Variants of a 63-residue minibinder against a Bys1 family protein

The target is a Bys1 family protein from Pseudocercospora.

Target sequence: MQLSKTAKLLLLTLAVSARASQVLVNNYCLEQHWITEINGTWNSNGTWALDSGVAYITPIVGKGNSLGITKQNTYWVEDTPKLILGYSTVDGELWWSVSSYDGEPYPPKHFNVTSPSGDSGNACGEAVGYEAKNHNCKDSKVTLTLNLCAETG
Starting binder sequence: QALKMLREAAIAGKEGLVALQEKLGKEALKEELKEYLEKFVKNNKLDEITEEDIDEVVEEAMQ

Structure prediction before any mutation:
């Protein structure tokens, strides 16, 4: 039993070894949530469960990408409140924003988006809650980190 | 139902592109979103969706 949770953490840690920008989603909530990933370059989509205490990571490739976070697996079929992290890379720059649609699944300030400076020391902005602000980053090795149920305000 | 999916995809696609508006401008963004939705319709086999539906949904999402 405990090995499965430890093995999940080990697999996620190994997957974070990226040469390019990536998104990391940490579920610090007590409940399972759902991630809907939409990739504009490959024009693919999928919805996955994200258990409490688990992280999801995906590379940032091309334009028109988003991760939608919902509290139920109903993204496509109901007017389900959505947290949407939108992101694109163009000419070596990262462009991103965070918003909501069909309501707010989390109260403001109960999540944040951070971009810890690591490879170049170039922080790419932060968001607390649903800030209607467009971000631009000229760093090619950014981990854009969405922290669910991280009270920061 | 297919139109519901198209609207959700349009919002997701627009939010994925919206930060680029400062670089590309709104009209280029609309064209990018339309191209994305055309591929979305194909990949999700939404055969009942028309080009007019896509145009309408793009305008709706970009307003």
């Amino acid at each position: 039993m405990q090995l499965s949770k430890t093995a999940k953490l080990l697999l996620l840690t190994l997957a974070v070894s990226a040469r390019a920008s990536q998104v990391l989603v940490n579920n610090y909530c007590l409940e399972q949530h759902w991630i809907t990933e939409i990739n504009g370059t490959w024009n693919s989509n999928g919805t996955w469960a994200l258990d409490s205490g688990v992280a999801y990571i995906t590379p940032i490739v091309g334009k028109g990408n988003s991760l939608g976070i919902t509290k139920q697996n109903t993204y496509w079929v109901e007017d389900t409140p959505k947290l949407i992290l939108g992101y694109s890379t163009v000419d070596g720059e990262l462009w991103w924003s965070v918003s909501s649609y069909d309501g707010e699944p989390y109260p403001p300030k109960h999540f944040n988006v951070t971009s810890p400076s690591g490879d170049s020391g170039n922080a790419c902005g932060e968001a607390v809650g649903y800030e209607a602000k467009n971000h631009n980053c000229k760093d090619s090795k950014v981990t854009l980190t969405l922290n669910l149920c991280a009270e920061t305000g | 139902q297919a139109l519901k999916m198209l609207r959700e995809a349009a919002i997701a696609g627009k939010e994925g592109l919206v930060a680029l508006q400062e670089k590309l401008g709104k009209e280029a963004l609309k064209e990018e979103l339309k191209e994305y939705l055309e591929k979305f319709v194909k990949n999700n086999k939404l055969d009942e969706i028309t080009e007019e539906d896509i145009d309408e949904v793009v305008e709706e999402a970009m307003q």

Every structure and every statement about binding here is computed; nothing has been measured in the laboratory.

1. The first variant carries p.Val18Arg, near the start of the binder's second helix, and is compared with the starting design. Predicted binding is far weaker, so the starting design remains the reference. Val18 makes only slight contact with target Ser97 and Asn134. With Arg18 the model no longer settles on a dependable placement, so no new contacts can be read. A likely reason is that a long, charged side chain is hard to fit where a small, nonpolar one sat.

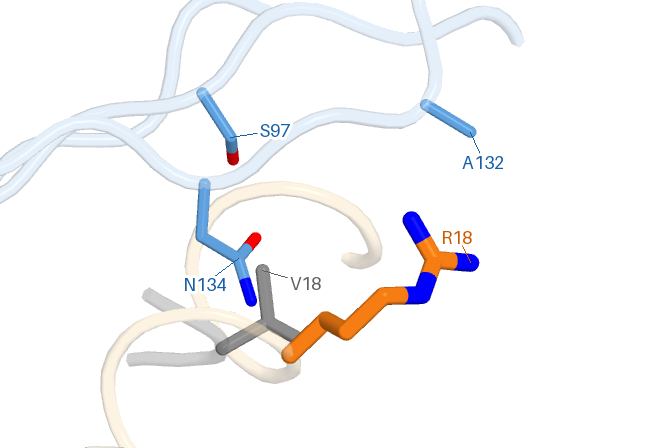
p.Val18Arg laid onto the earlier design's pose, with the old side chain gray, the new one orange, and target residues Ser97, Ala132 and Asn134 blue. These views use one predicted model apiece and draw its polar contacts as dashes; the description keeps to bonds found in a majority of the models.

2. The next variant combines p.Glu8Phe, in helix 1, with p.Ala19Arg, in helix 2. It falls far behind the reference in the prediction and is not carried forward. In the reference, Glu8 lies against target Trp76 and forms a salt bridge with Lys82, though it also sits near the acidic Asp79 and Asp102. Ala19 nestles against Trp95, Trp96 and Asn134. Phe8 cannot keep the salt bridge, and Arg19 is much bulkier than alanine; either may contribute, but the pair cannot be separated.

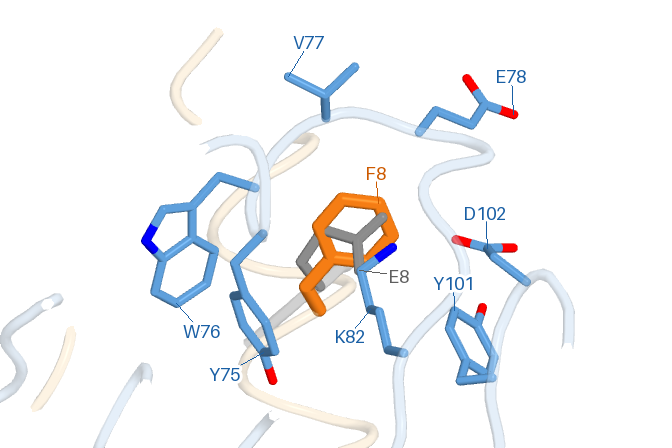
p.Glu8Phe, with target residues Tyr75, Trp76, Val77, Glu78, Lys82, Tyr101 and Asp102.

3. Here p.Glu15Gln and p.Gly16Arg change neighboring residues at the end of helix 1. The modelled interaction becomes much weaker, and the reference is unchanged. Glu15 had rested on target Ile84 and hydrogen-bonded to Ser99, while the backbone of Gly16 hydrogen-bonded to Ser88. Neither new residue has a reliable position. Gln15 is similar in size to glutamate, so the bulk added at Gly16 is the likelier problem, although this variant does not isolate it.

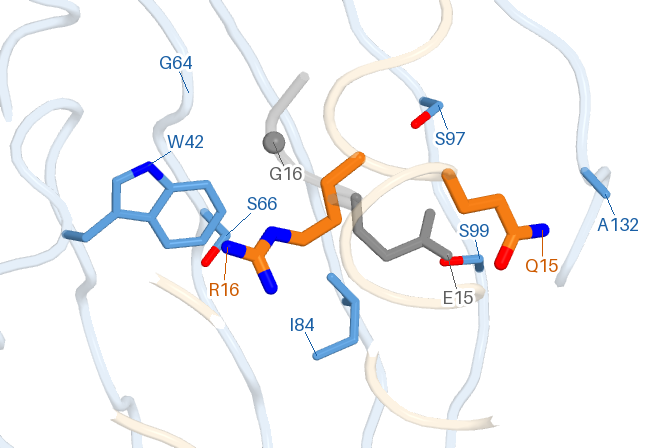
p.Glu15Gln + p.Gly16Arg, with target residues Trp42, Gly64, Ser66, Ile84, Ser97, Ser99 and Ala132.

4. This variant joins p.Ile11Lys, in helix 1, to p.Leu17Phe, in the loop after it. Predicted binding is weaker, a plain loss rather than a collapse, and the starting design stays in place. Lys11 still lies against target Tyr101 and gains a salt bridge with Asp102; Phe17 keeps leucine's contacts with Lys63 and Gly64. Elsewhere, the binder's Asn43 loses its side-chain hydrogen bond to the target's own Asn43. The contacts at the two edited sites do not explain the decline.

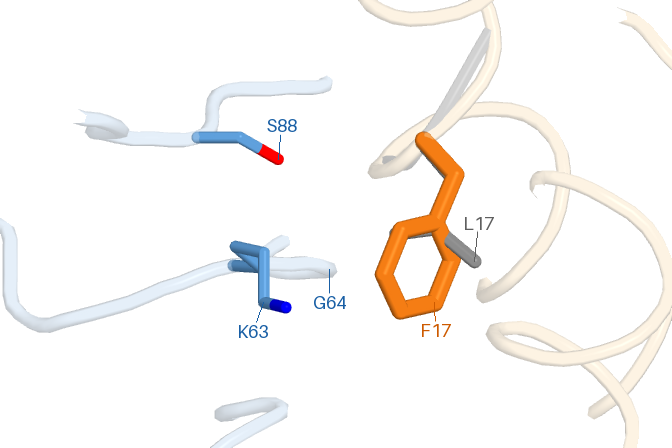
p.Leu17Phe, with target residues Lys63, Gly64 and Ser88.

5. Now p.Gly16Arg is paired with p.Glu22Ile, in helix 2. The variant comes out far behind, and the reference holds. Gly16 offers its backbone to target Ser88, whereas Glu22 only grazes Trp95 and Asn134. Once both are replaced, the binder has no trustworthy placement. The size of Arg16 is again a reasonable suspect, since glycine has no side chain to accommodate, but Ile22 may also matter.

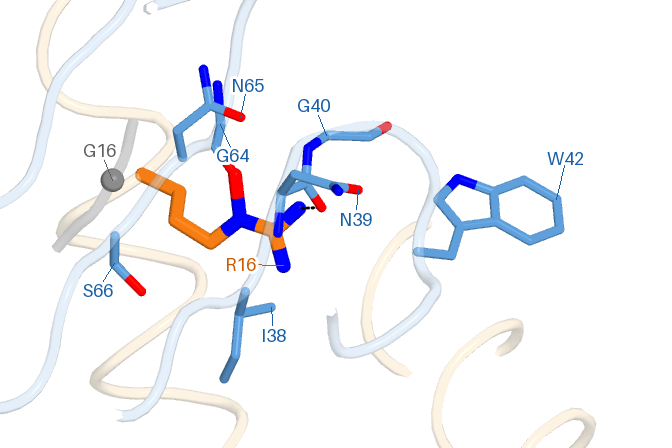
p.Gly16Arg, with target residues Ile38, Asn39, Gly40, Trp42, Gly64, Asn65 and Ser66.

6. The substitutions p.Leu17Asp, in the loop, and p.Tyr36Leu, in helix 3, are tested together. They are predicted to diminish binding severely, and neither is kept. Leu17 had covered target Lys63 and Gly64. Tyr36 had lain on Ile38 and Gly40, with its backbone hydrogen-bonded to Asn43. The new side chains cannot be placed with confidence. Together they remove a nonpolar side chain and an aromatic ring, which may account for the loss without showing which matters more.

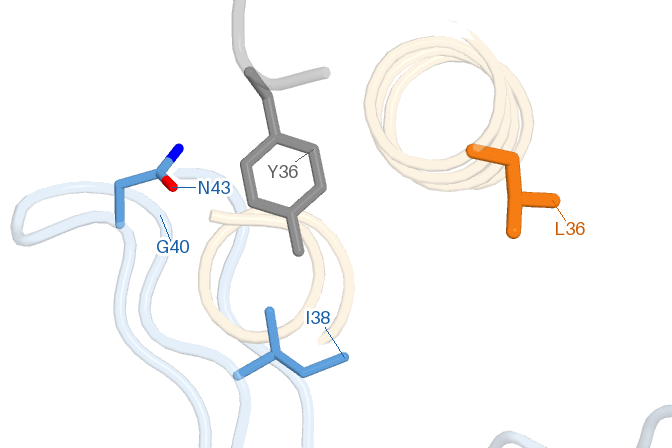
p.Tyr36Leu laid onto the earlier design's pose, with target residues Ile38, Gly40 and Asn43.

7. A variant with p.Lys4Arg, in helix 1, and p.Phe40Gln, in helix 3, follows. Its affinity is expected to be greatly reduced, so the starting design continues as the reference. Lys4 had touched target Glu78 and paired with Asp79; Phe40 had packed against Trp76 while its backbone hydrogen-bonded to Asn43. Arginine keeps the positive charge, so the loss of the aromatic ring at position 40 seems the more probable cause, though the two edits were never separated.

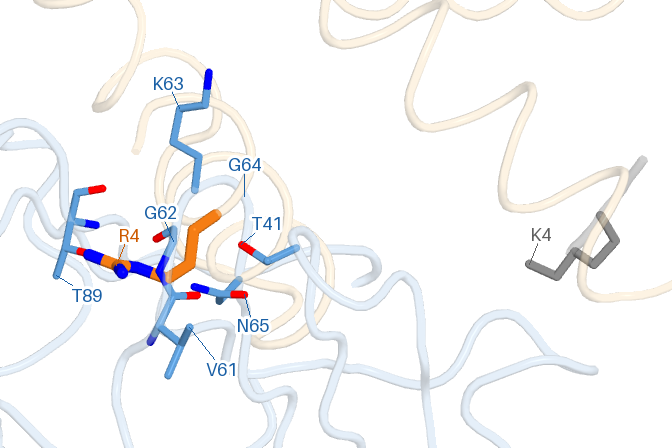
p.Lys4Arg laid onto the earlier design's pose, with target residues Thr41, Val61, Gly62, Lys63, Gly64, Asn65 and Thr89.

8. Positions 4 and 36 are revisited with p.Lys4Ser + p.Tyr36Phe. The modelled interaction gets stronger, and this variant becomes the new reference. Ser4 gives up the salt bridge with target Asp79 and makes only passing contact with Glu78. Phe36 stays on Ile38 and Gly40 and adds Trp42, but its backbone hydrogen bond to Asn43 disappears. The added aromatic contact with Trp42 may help; how much each substitution contributes is unknown.

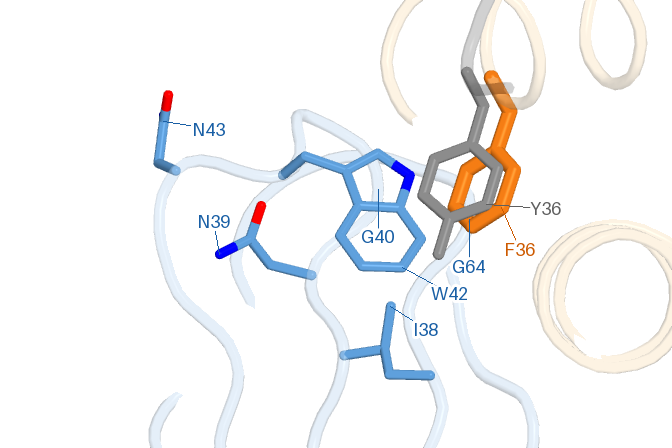
p.Tyr36Phe, with target residues Ile38, Asn39, Gly40, Trp42, Asn43 and Gly64.

9. Starting from that design, p.Lys23Glu, in helix 2, is combined with p.Phe36Tyr, which restores the original residue in helix 3. Predicted binding drops sharply, and both changes are discarded. Lys23 had rested on target Val90 and Trp95 and paired with Asp91; Glu23 retains only Trp95. Tyr36 regains the backbone hydrogen bond to Asn43 but loses Trp42. Placing a negative charge near Asp91 is probably the costlier change, because Tyr36 was tolerated in the starting design.

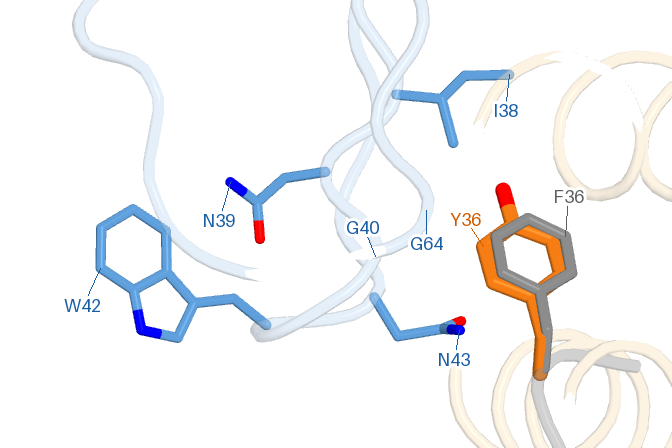
p.Phe36Tyr, with target residues Ile38, Asn39, Gly40, Trp42, Asn43 and Gly64.

10. The next pair is p.Ala9Lys, in helix 1, and p.Asn43Asp, near the end of helix 3. The variant comes out behind by a plain margin, leaving the reference with Ser4 and Phe36 in place. Lys9 reaches target Ile38, where Ala9 had only brushed Trp76. Asp43 loses the light contact that Asn43 made with Thr41 and Trp42, and the binder's Phe40 comes away from Trp76. That lost aromatic packing may explain the result, though neither edit can be singled out.

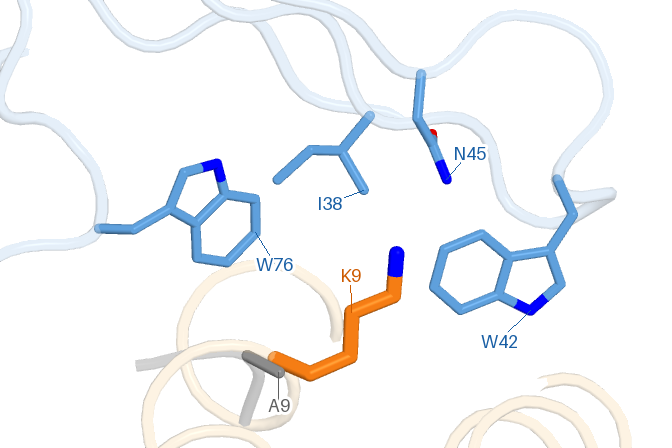
p.Ala9Lys, with target residues Ile38, Trp42, Asn45 and Trp76.

11. In this variant p.Glu8Arg reverses a charge in helix 1, and p.Lys42Glu reverses another in helix 3. Together they are predicted to boost binding, and both enter the reference. Glu8 had paired with target Lys82 but sat close to Asp102. Arg8 pairs with Asp102, hydrogen-bonds to Tyr101 and touches Trp76 and Glu78, at the price of lying near the like-charged Lys82. Residue 42 has no steady target contact in either form. The better match to nearby acidic residues probably favors Arg8, although Glu42 was not tested separately.

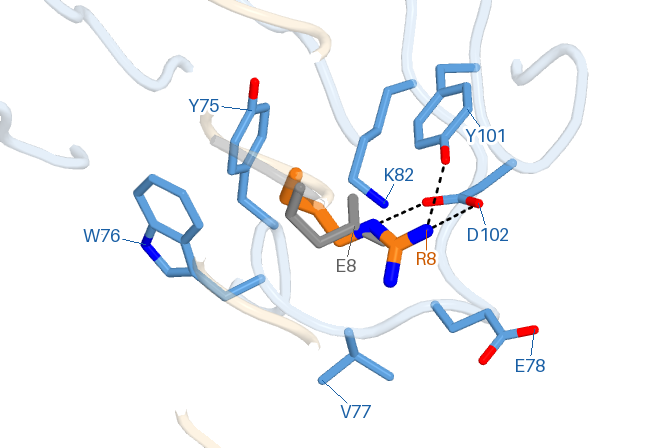
p.Glu8Arg, with target residues Tyr75, Trp76, Val77, Glu78, Lys82, Tyr101 and Asp102.

12. The substitution p.Val18Arg returns, alone, on the updated reference. Again the modelled interaction is far weaker, and valine is retained. In this reference the backbone of Val18 hydrogen-bonds to target Asn134; with Arg18 the placement becomes unreliable. The same bulk and charge that looked unsuitable in the starting design appear unsuitable here too.

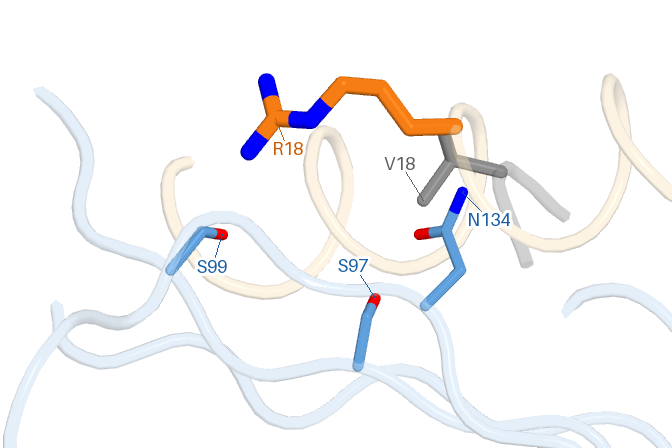
p.Val18Arg laid onto the earlier design's pose, with target residues Ser97, Ser99 and Asn134.

13. A single edit, p.Gly16Lys, now tests the end of helix 1. It is expected to reduce affinity strongly, so Gly16 stays. The reference uses this residue's backbone to hydrogen-bond with target Ser88, and no dependable contact replaces it in the variant. With no second edit to share the blame, the loss belongs to lysine at this position, most likely because a long side chain does not fit.

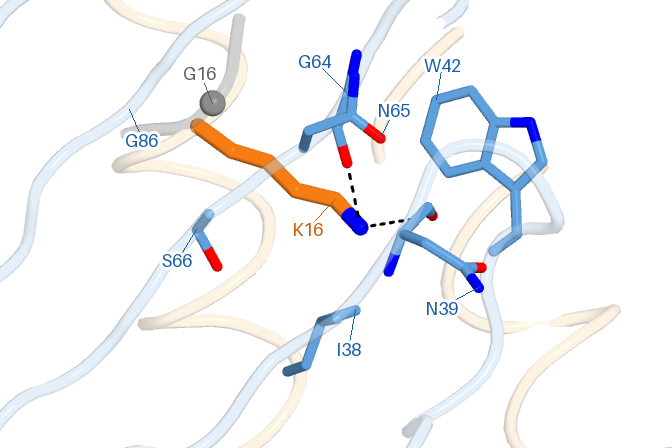
p.Gly16Lys, with target residues Ile38, Asn39, Trp42, Gly64, Asn65, Ser66 and Gly86.

14. In helix 3, p.Lys39Asn is made alone. Predicted binding is essentially unchanged, and the reference keeps Lys39. Both side chains lie against the target's Asn43, so the shorter, uncharged asparagine preserves the one contact recorded here. The positive charge of Lys39 therefore seems to matter little.

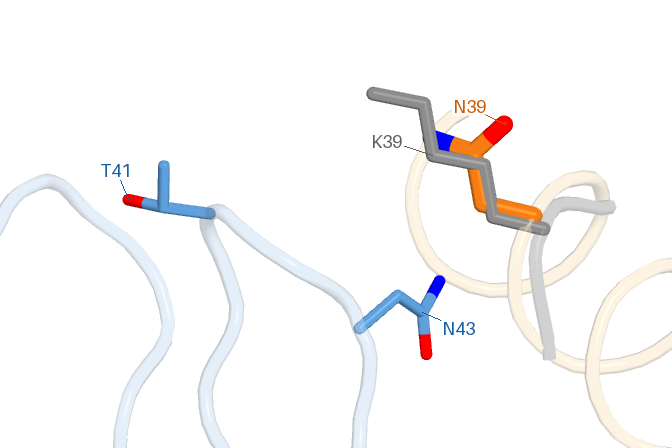
p.Lys39Asn, with target residues Thr41 and Asn43.

15. Two changes, p.Arg7Lys in helix 1 and p.Val18Arg in helix 2, are made together. The variant lands far behind the reference, which is left as it was. Arg7 has no steady contact with the target, and its replacement keeps the positive charge. Val18 contributes the backbone hydrogen bond to target Asn134. Since Arg18 alone gave a similarly large loss, it is sufficient to account for this one.

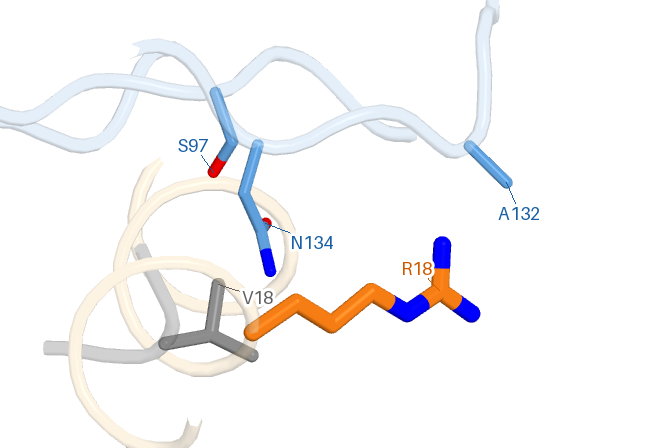
p.Val18Arg laid onto the earlier design's pose, with target residues Ser97, Ala132 and Asn134.

16. This variant brings together p.Ala19Lys, in helix 2, and p.Phe36Leu, in helix 3. The prediction puts its binding much weaker, and neither edit is adopted. Lys19 exchanges alanine's packing on target Trp95 and Trp96 for a backbone hydrogen bond to Asn134. Leu36 touches Trp42 but leaves Ile38 and Gly40. Val18 gains contact with Tyr87, Trp95 and Trp96, while Leu20 loses Lys63 and Ser88. The gains evidently do not compensate, perhaps because lysine suits the tryptophan surface less well than alanine.

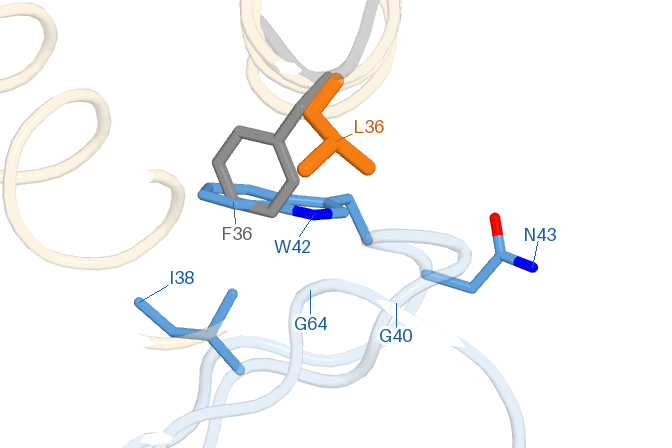
p.Phe36Leu, with target residues Ile38, Gly40, Trp42, Asn43 and Gly64.

17. The single substitution p.Leu20Phe enlarges a nonpolar residue in helix 2. This variant comes out ahead in the prediction and becomes the reference. Phe20 keeps target Lys63 but gives up leucine's contacts with Ser88, Val90 and Trp95. Around it, Val18 now packs against Trp95 and Trp96, and the backbone of Gly16 gains a hydrogen bond to the backbone of Gly64. The improvement may therefore come from neighboring residues settling better, since Phe20 itself makes fewer contacts.

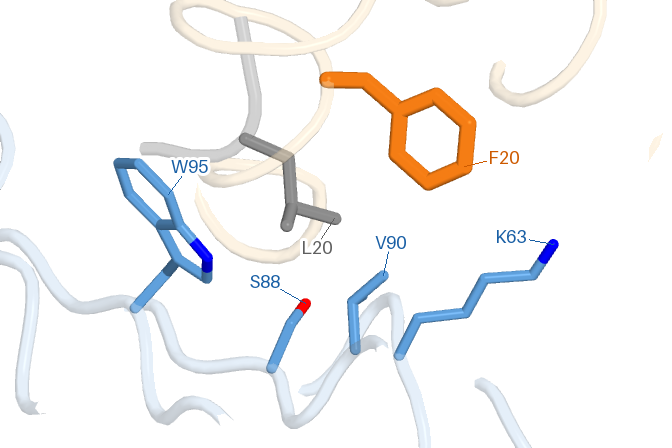
p.Leu20Phe, with target residues Lys63, Ser88, Val90 and Trp95.

18. Finally, p.Arg8Lys and p.Gly16Tyr are introduced together in helix 1. The modelled interaction is far weaker, and the reference keeps Arg8 and Gly16. Arg8 had bonded to target Tyr101 and Asp102, and the backbone of Gly16 to Gly64 and Ser88; none of this can be read reliably in the variant. Lysine preserves the charge at position 8, so the large ring at position 16 is the stronger suspect, in keeping with the loss seen for Lys16 alone.

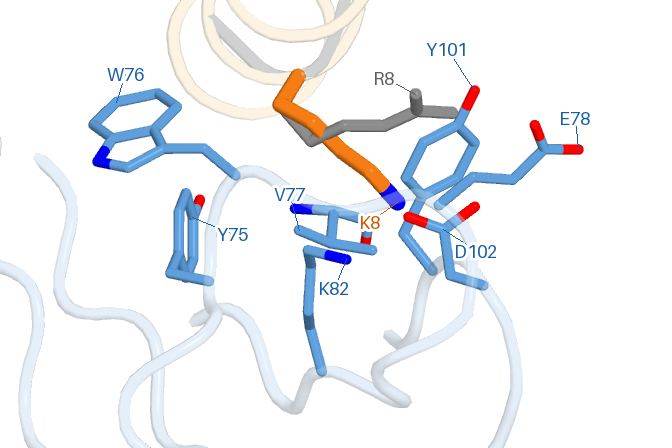
p.Arg8Lys laid onto the earlier design's pose, with target residues Tyr75, Trp76, Val77, Glu78, Lys82, Tyr101 and Asp102.

The best design overall is the one that gained p.Leu20Phe. It differs from the start by p.Lys4Ser, p.Glu8Arg, p.Leu20Phe, p.Tyr36Phe and p.Lys42Glu, and its predicted binding is far stronger than the starting design's.

Final binder sequence: QALSMLRRAAIAGKEGLVAFQEKLGKEALKEELKEFLEKFVENNKLDEITEEDIDEVVEEAMQ

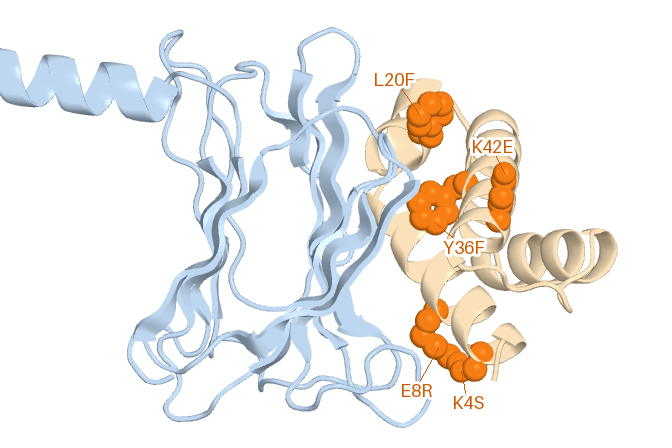
The whole final complex, with the target pale blue, the binder pale orange, and the side chains that differ from the start shown as orange spheres.

What this target wants from a binder

The predictions favor a compact turn between helices 1 and 2. Position 16 should stay glycine: lysine alone is very costly, and every variant with arginine or tyrosine there also fails. Position 18 should stay small and nonpolar, as valine is, because arginine is strongly disfavored whenever it appears. Next to it, alanine at position 19 suits the target's Trp95 and Trp96; arginine and lysine both appear in poor variants, though always with another edit. Position 20 favors phenylalanine over leucine, a preference shown by a single substitution.

In helix 1, arginine at position 8 suits target Tyr101 and Asp102, with the caveat that it arrived alongside Glu42. Position 4 does not appear to need its original lysine, since serine came in with an improvement. In helix 2, a positive charge at position 23 fits target Asp91, and glutamate there is best avoided, though it was tested only beside another change.

In helix 3, position 36 favors an aromatic side chain, with phenylalanine probably preferred to tyrosine; leucine appears only in failing pairs. Phenylalanine at position 40 is worth keeping against target Trp76, although its replacement was never tested alone. Position 39 is more permissive, accepting lysine or asparagine. Overall, the predictions favor small residues at the tight turn, nonpolar and aromatic ones against the target's tryptophans, and positive charge beside its acidic residues.